User: What surface does this minibinder cover on its target, a bacterial Pleckstrin homology domain-containing protein from Lactobacillaceae?

Target: MYNQITITPTELIVSPAGLDRLWAMKGAIRVPWRHVTGIFRDQGAFEERKGFRLPGTAIPGLYYAGSFFYDGQRRFYNVRRNSPIVVITLINEGYDRLILSVENPATVIERVTGHLLNEA

Starting binder: FFERRFTFRFGSEEDRERFRERLRETVEELRRRGVSEEDIEHVRAFFEIVEALALEYADEKPVAFLYFRFPQ

Predicted structure:
């Protein structure tokens, strides 16, 4: 189960691959590029302290999905054990970070970073 | 708003039957409350994700915590 990252001229769009009905029902997370501040791979994010769980799902040790509040930040997780994980940092959004399992982290990072450098 | 919290063990076929029964009950309740079929499909998809992961790691007897919050 992996999140799909879609790049448009104006927005970064996050939805899960293969489970698109989940995010289509919830509405994809759409972020204007000026609100995206960075992206990096972080496998430690799966095991990090996540703080207080808001609406979402947790299977401890296996899967975390939904909103979490920790250290003054609201973070969106959609991560599974034994998956590549990227963190996307945001400003002026309802989330400070998106923490996502993705199938091809190097590809996603390259595409997002390339867009951020072209928009800078 | 309307919220529900569930805790499920996954260690037996009986546990899986209870999980599926709870999904059916939840869908019926959401329909009675006027929740859109689109949002109900979202809830069904979450249950399916949870069941699939629990089955993949069944030997570890996972416990799942689900928390749903719907605006009224």
């Amino acid at each position: 189960m992996y999140n799909q990252i879609t790049i448009t001229p104006t927005e970064l769009i996050v939805s899960p691959a293969g489970l698109d009905r989940l995010w289509a029902m919830k509405g994809a997370i759409r972020v204007p590029w000026r609100h995206v501040t960075g992206i990096f791979r972080d496998q430690g994010a799966f095991e990090e302290r996540k703080g207080f769980r808001l609406p979402g799902t947790a299977i401890p040790g296996l899967y975390y999905a939904g909103s979490f509040f920790y250290d003054g930040q609201r973070r969106f997780y959609n991560v599974r054990r034994n998956s590549p994980i990227v963190v996307i940092t945001l400003i002026n959004e309802g989330y400070d970070r998106l923490i996502l399992s993705v199938e091809n982290p190097a590809t996603v990072i390259e595409r997002v970073t390339g867009h951020l450098l072209n928009e800078a | 708003f309307f919220e529900r919290r569930f805790t499920f063990r996954f260690g037996s076929e009986e546990d899986r039957e209870r999980f599926r029964e709870r999904l059916r009950e939840t869908v019926e309740e959401l329909r009675r409350r006027g929740v859109s079929e689109e949002d109900i499909e979202h809830v069904r998809a979450f249950f399916e994700i949870v069941e699939a992961l629990a089955l993949e790691y069944a030997d570890e007897k996972p416990v799942a915590f689900l928390y749903f919050r719907f605006p009224q």

Advisor: It covers an exposed strand edge, around target Gly56 to Ala58, and a neighbouring hydrophobic patch that includes Leu19, Ile59, Leu62 and Tyr63. The binder's second strand pairs with that edge, while its second helix lies across the patch and offers glutamates to target Arg21, Arg80 and Arg81. All structures and binding effects here are model predictions, so experiments could disagree. Each round edits the reference, meaning the best design so far.

User: Would Leu66 to Val hurt how this binder sticks to the target?

Advisor: Yes, it's predicted to hurt, so the start remains the reference. Leu66, on the binder's pairing strand, rests against target Thr57, while the valine variant has no reliable placement. Valine usually suits strands, but may be too short here.

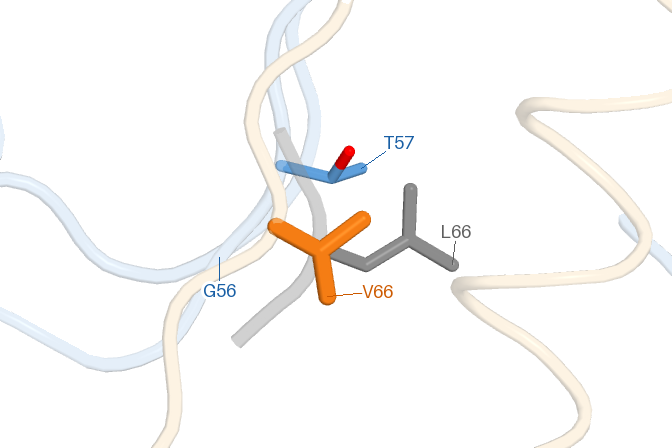
Binder Leu66 to Val beside target Gly56 and Thr57, with the old side chain gray, the new one orange and target residues blue. In every panel, a dashed line is a polar contact in that particular model; the text counts only contacts that most of the models share.

User: True or false: Ala64 to Ser makes the binder weaker.

Advisor: True, it is predicted to be far weaker. Ala64, on the same strand, sits against target Ile59, and with serine the binding arrangement becomes uncertain. A hydroxyl may be costly to bury against that hydrocarbon side chain.

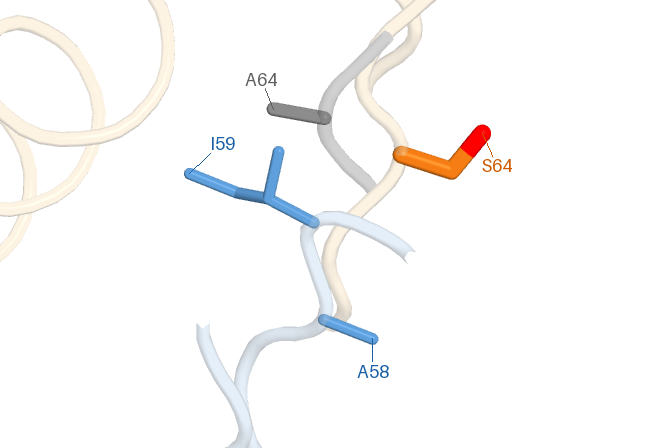
Binder Ala64 to Ser, laid onto the reference's pose, with target Ala58 and Ile59.

User: Tell me whether Val43 to Glu affects binding.

Advisor: It seems to: predicted binding weakens greatly. Val43, in the binder's second helix, has no lasting contact with the target, so contacts don't explain why the variant lacks a dependable pose. The charge might disturb the binder's own fold.

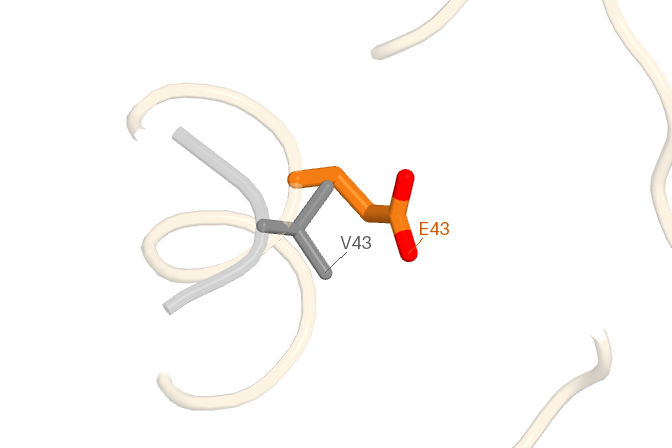
Binder Val43 to Glu, with no target residue near enough to draw.

User: Would Ala64 to Tyr hurt the binder's hold?

Advisor: Yes, it's expected to hurt badly. The alanine's fit against target Ile59 gives way to an uncertain complex. Taken with serine, this suggests a site that needs something both small and nonpolar.

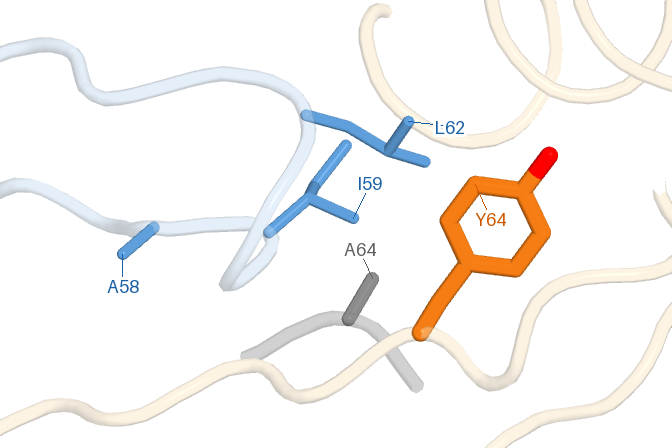
Binder Ala64 to Tyr near target Ala58, Ile59 and Leu62.

User: True or false: Phe65 to Pro weakens binding.

Advisor: True, modelled binding falls sharply. Binder Phe65 leans on target Pro60 and makes a backbone hydrogen bond with target Ala58, whereas the variant has no convincing bound position. Proline lacks an amide hydrogen and restricts the backbone, so it probably disrupts strand pairing.

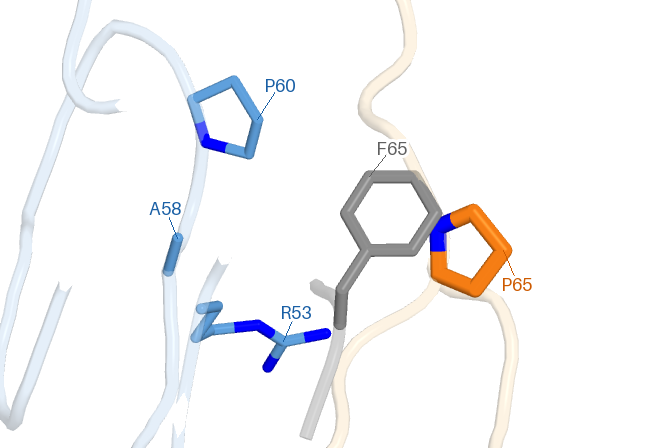
Binder Phe65 to Pro with target Arg53, Ala58 and Pro60.

User: Tell me whether Ile49 to Trp, together with Ala64 to Met, affects binding.

Advisor: It seems to: computed binding is far weaker. Ile49, on the binder's helix, touches target Met1, Leu19 and Tyr63, and binder Ala64 meets target Ile59. With both enlarged, no trustworthy pose emerges. Crowding is plausible, but neither edit can be blamed alone.

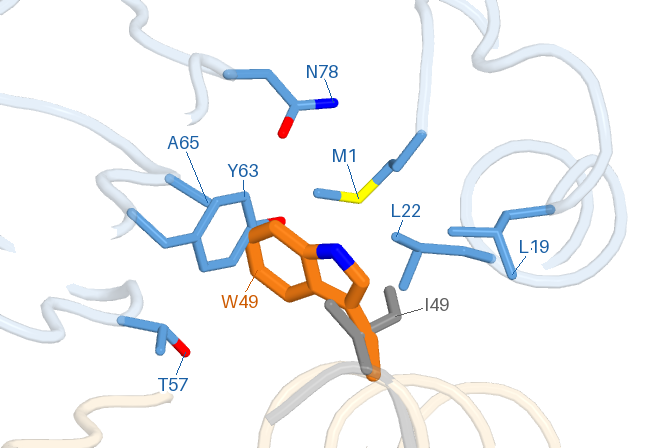
Binder Ile49 to Trp, laid onto the reference's pose, amid target residues including Met1, Leu19 and Tyr63.

User: Would Leu53 to Met hurt how the binder sticks?

Advisor: No, it's predicted to help, and this variant becomes the reference. Leu53, on the binder's helix, contacts target Met1, Ile59 and Tyr63. Methionine trades Ile59 for target Arg80, and binder Phe46 now meets target Leu19. Its flexible chain may adapt better to the edge of the patch.

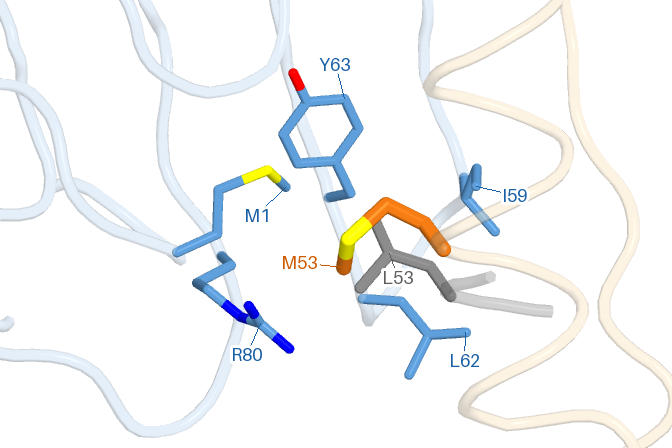
Binder Leu53 to Met with target Met1, Ile59, Leu62, Tyr63 and Arg80.

User: True or false: Pro62 to Val makes the binder weaker.

Advisor: True, it is expected to be much weaker. Binder Pro62, in the loop before the pairing strand, lies against target Leu62, and valine leaves the placement unresolved. Since valine is also nonpolar, proline's shape or rigidity may be what matters.

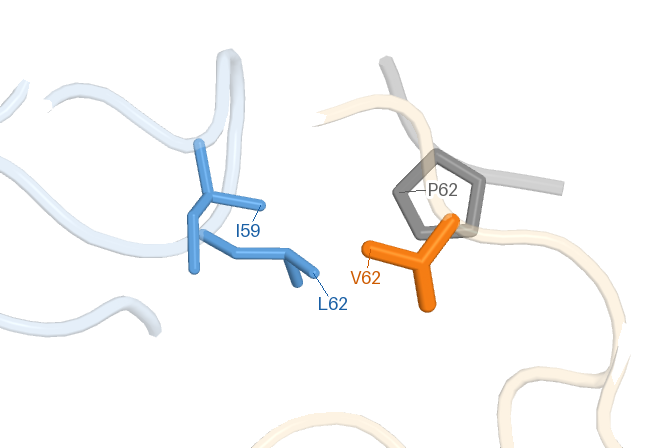
Binder Pro62 to Val beside target Ile59 and Leu62.

User: Tell me whether Met53 to Ile, together with Tyr67 to His, affects binding.

Advisor: It seems to: predicted binding improves, and both edits enter the reference. Binder Ile53 keeps target Tyr63 and Arg80 and exchanges Met1 for Ile59 and Leu62. On the binder's strand, His67 retains the backbone hydrogen bond to target Gly56 but rests on target Pro55 instead of Arg53 and Leu54.

Elsewhere, binder Val50 shifts from target Thr57 to Ile59, binder Arg69 picks up target Pro55, and binder Glu41 leaves target Met25. Closer hydrophobic packing may account for the gain, though the edits' contributions can't be separated.

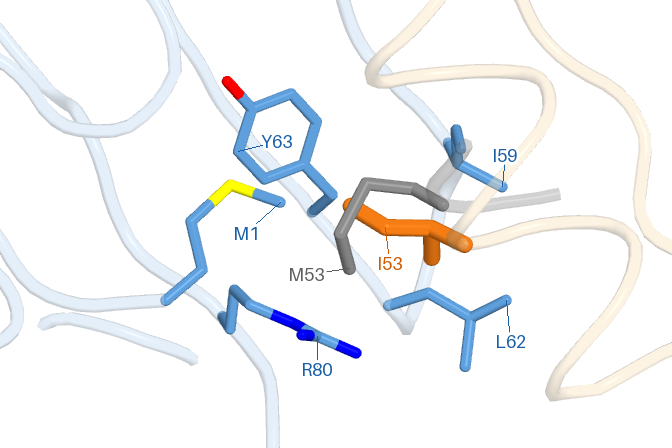
Binder Met53 to Ile with target Met1, Ile59, Leu62, Tyr63 and Arg80.

User: Would Leu66 to Met hurt binding?

Advisor: No, it's expected to help, so Met66 joins the reference. Both side chains only graze target Gly56 and Thr57, while farther off binder Glu38 gains contact with target Lys26. A preference for length would fit the valine result too, but the local contacts don't explain the improvement.

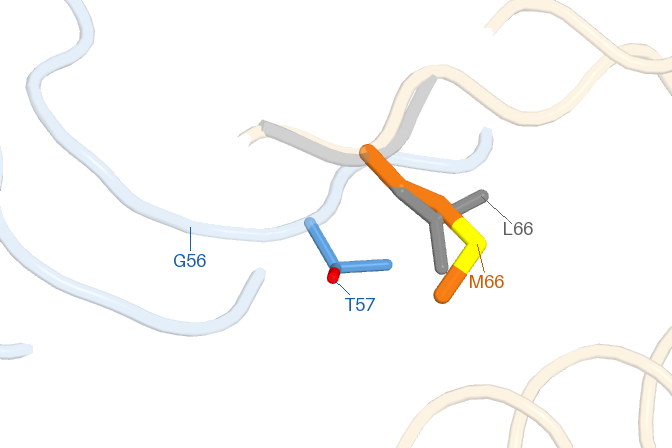
Binder Leu66 to Met beside target Gly56 and Thr57.

User: True or false: Pro62 to Asp weakens the binder's hold.

Advisor: True, the predicted loss is large. Proline rests on target Leu62, whereas the aspartate variant can't be placed with confidence. As with valine, losing the ring may loosen the loop, and a charge is a poor partner for leucine.

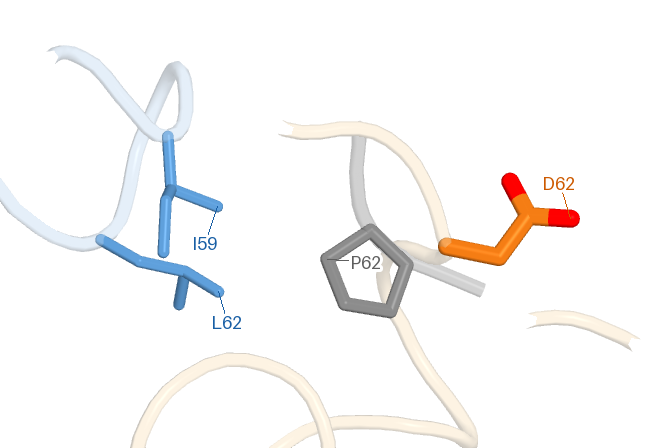
Binder Pro62 to Asp beside target Ile59 and Leu62.

User: Tell me whether Phe46 to Glu affects binding.

Advisor: It doesn't appear to: computed binding is about the same, and the reference keeps Phe46. On the binder's helix, the ring touches target Leu19 and Ala65, while glutamate hydrogen-bonds to target Thr57 and Tyr63. Binder Ala45 gains target Leu19, and binder Tyr57 gains target Arg81. However, binder Glu41 and Glu48 lose their salt bridges to target Arg21, and binder His42 leaves target Leu22. The gains and losses may cancel.

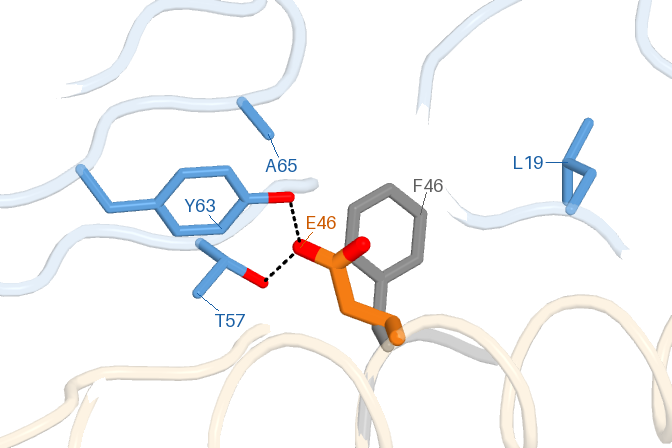
Binder Phe46 to Glu with target Leu19, Thr57, Tyr63 and Ala65.

User: Would Ile49 to Phe, together with Ile53 to Leu, hurt binding?

Advisor: Yes, it's predicted to hurt severely. Binder position 49 keeps target Tyr63 and swaps Gly18 for Met1. Binder position 53 retains only target Tyr63, losing Ile59, Leu62 and Arg80. Contacts rearrange along the helix, and binder Glu41 loses its bridge to target Arg21. The bulkier ring may displace the helix, but either edit could be responsible.

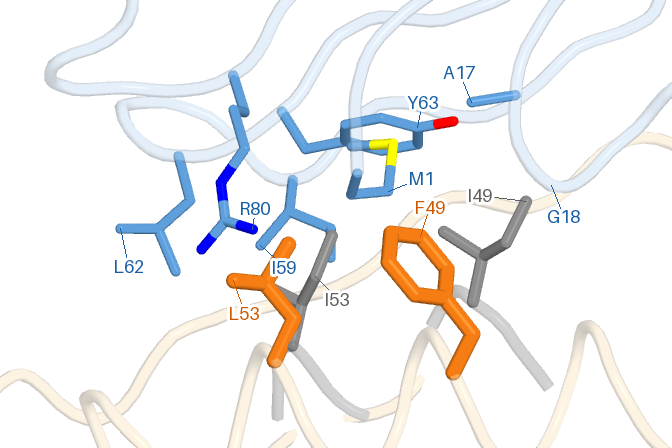
Binder Ile49 to Phe and Ile53 to Leu amid target residues including Met1, Gly18, Ile59 and Tyr63.

User: True or false: Glu48 to Trp makes the binder weaker.

Advisor: True, modelled binding weakens. Glu48, on the binder's helix, forms a salt bridge with target Arg21, while tryptophan finds no consistent partner. Binder Glu41 also loses that arginine, and binder His42 and Phe46 leave target Leu22 and Leu19, respectively. The charge pair may steady this whole stretch.

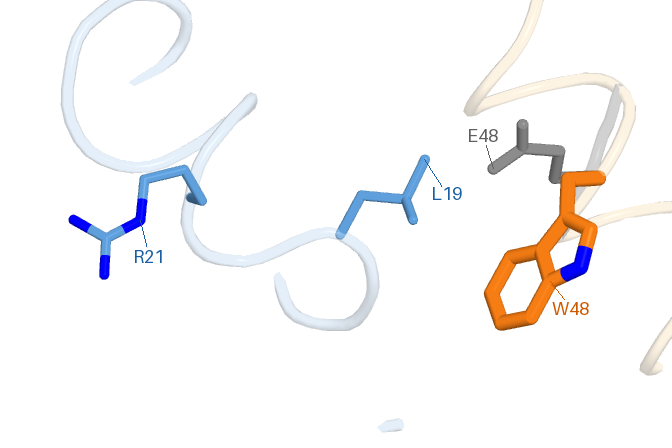
Binder Glu48 to Trp near target Leu19 and Arg21.

User: Tell me whether Tyr57 to Val affects binding.

Advisor: It seems to: predicted binding drops steeply. Either residue, late in the binder's helix, touches target Leu62. Yet binder Glu38, Phe46 and Val50 lose target Lys26, Ala65 and Ile59, respectively. Valine is smaller and less suited to helices, so it may alter how this one sits.

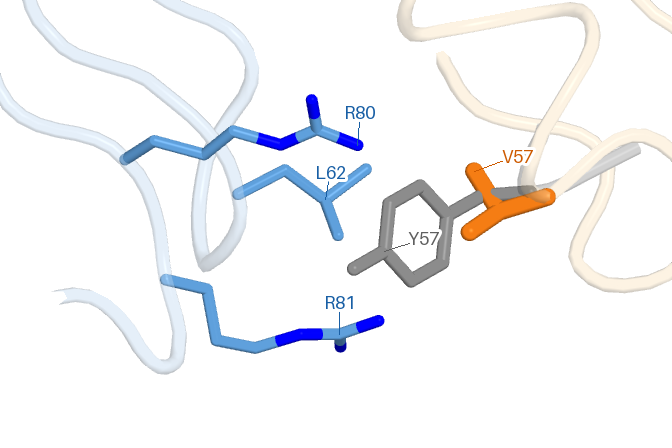
Binder Tyr57 to Val with target Leu62, Arg80 and Arg81.

User: Would Ile53 to Asp hurt how the binder sticks?

Advisor: Yes, the expected harm is large. Isoleucine nestles among target Ile59, Leu62, Tyr63 and Arg80, while aspartate yields no dependable complex. Burying a charge there probably costs more than the nearby arginine can repay.

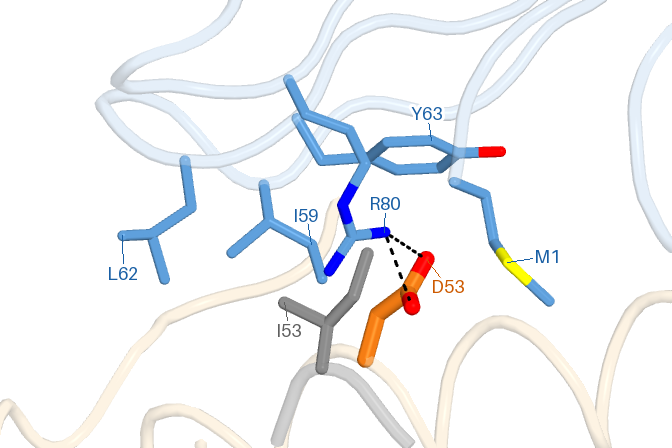
Binder Ile53 to Asp with target Met1, Ile59, Leu62, Tyr63 and Arg80.

User: True or false: Glu41 to Val weakens binding.

Advisor: True, it is predicted to weaken. Glu41, on the binder's helix, bridges to target Arg21, whereas valine makes no stable contact. Binder Glu48 loses its bridge too, and binder Phe46 and Ile53 leave target Ala65 and Arg80, respectively, although binder Tyr57 gains target Arg81. The glutamates may hold Arg21 in place together.

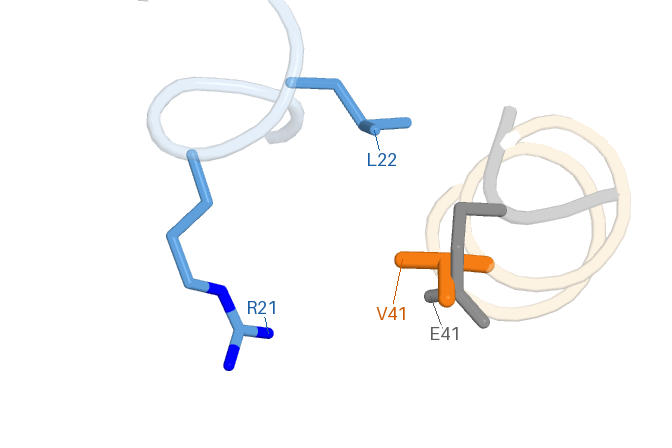
Binder Glu41 to Val near target Arg21 and Leu22.

User: Which design ranks best overall?

Advisor: The one carrying Leu53 to Ile, Leu66 to Met and Tyr67 to His, which is predicted to bind far better than the start and has a confidently modelled interface.

Its sequence: FFERRFTFRFGSEEDRERFRERLRETVEELRRRGVSEEDIEHVRAFFEIVEAIALEYADEKPVAFMHFRFPQ

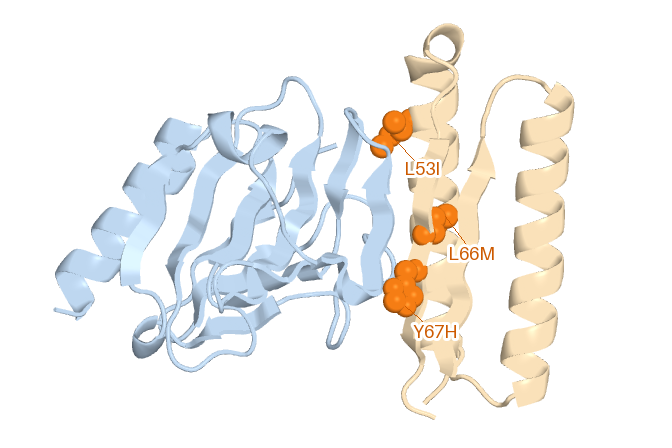
The whole final complex, with the target pale blue, the binder pale orange and side chains that differ from the start as orange spheres.

User: What does this target want from a binder?

Advisor: The predictions favor a strand whose backbone pairs with target Ala58 and Gly56 through binder positions 65 and 67. Around those bonds, they favor a rigid Pro62, a small nonpolar Ala64 and methionine at 66 in the binder. His67 is supported only in combination with Ile53.

On the binder's helix, they favor nonpolar side chains over the target's hydrophobic patch: Ile49, Val50, isoleucine or methionine at 53, and the large ring of Tyr57. Acidic residues suit the rim, with binder Glu41 and Glu48 facing target Arg21. Binder Glu56 and Glu60 likewise pair with target Arg80 and Arg81, though no round tests them. Binder position 46 accepts either phenylalanine or a hydrogen-bonding glutamate.

The binder changes they argue against are proline at 65, bulk or polarity at 64, replacing Pro62, negative charge at 43 or 53, valine at 57 or 66, and removing either glutamate that meets target Arg21. Large aromatics at binder position 49 also look risky, though that evidence comes only from paired edits.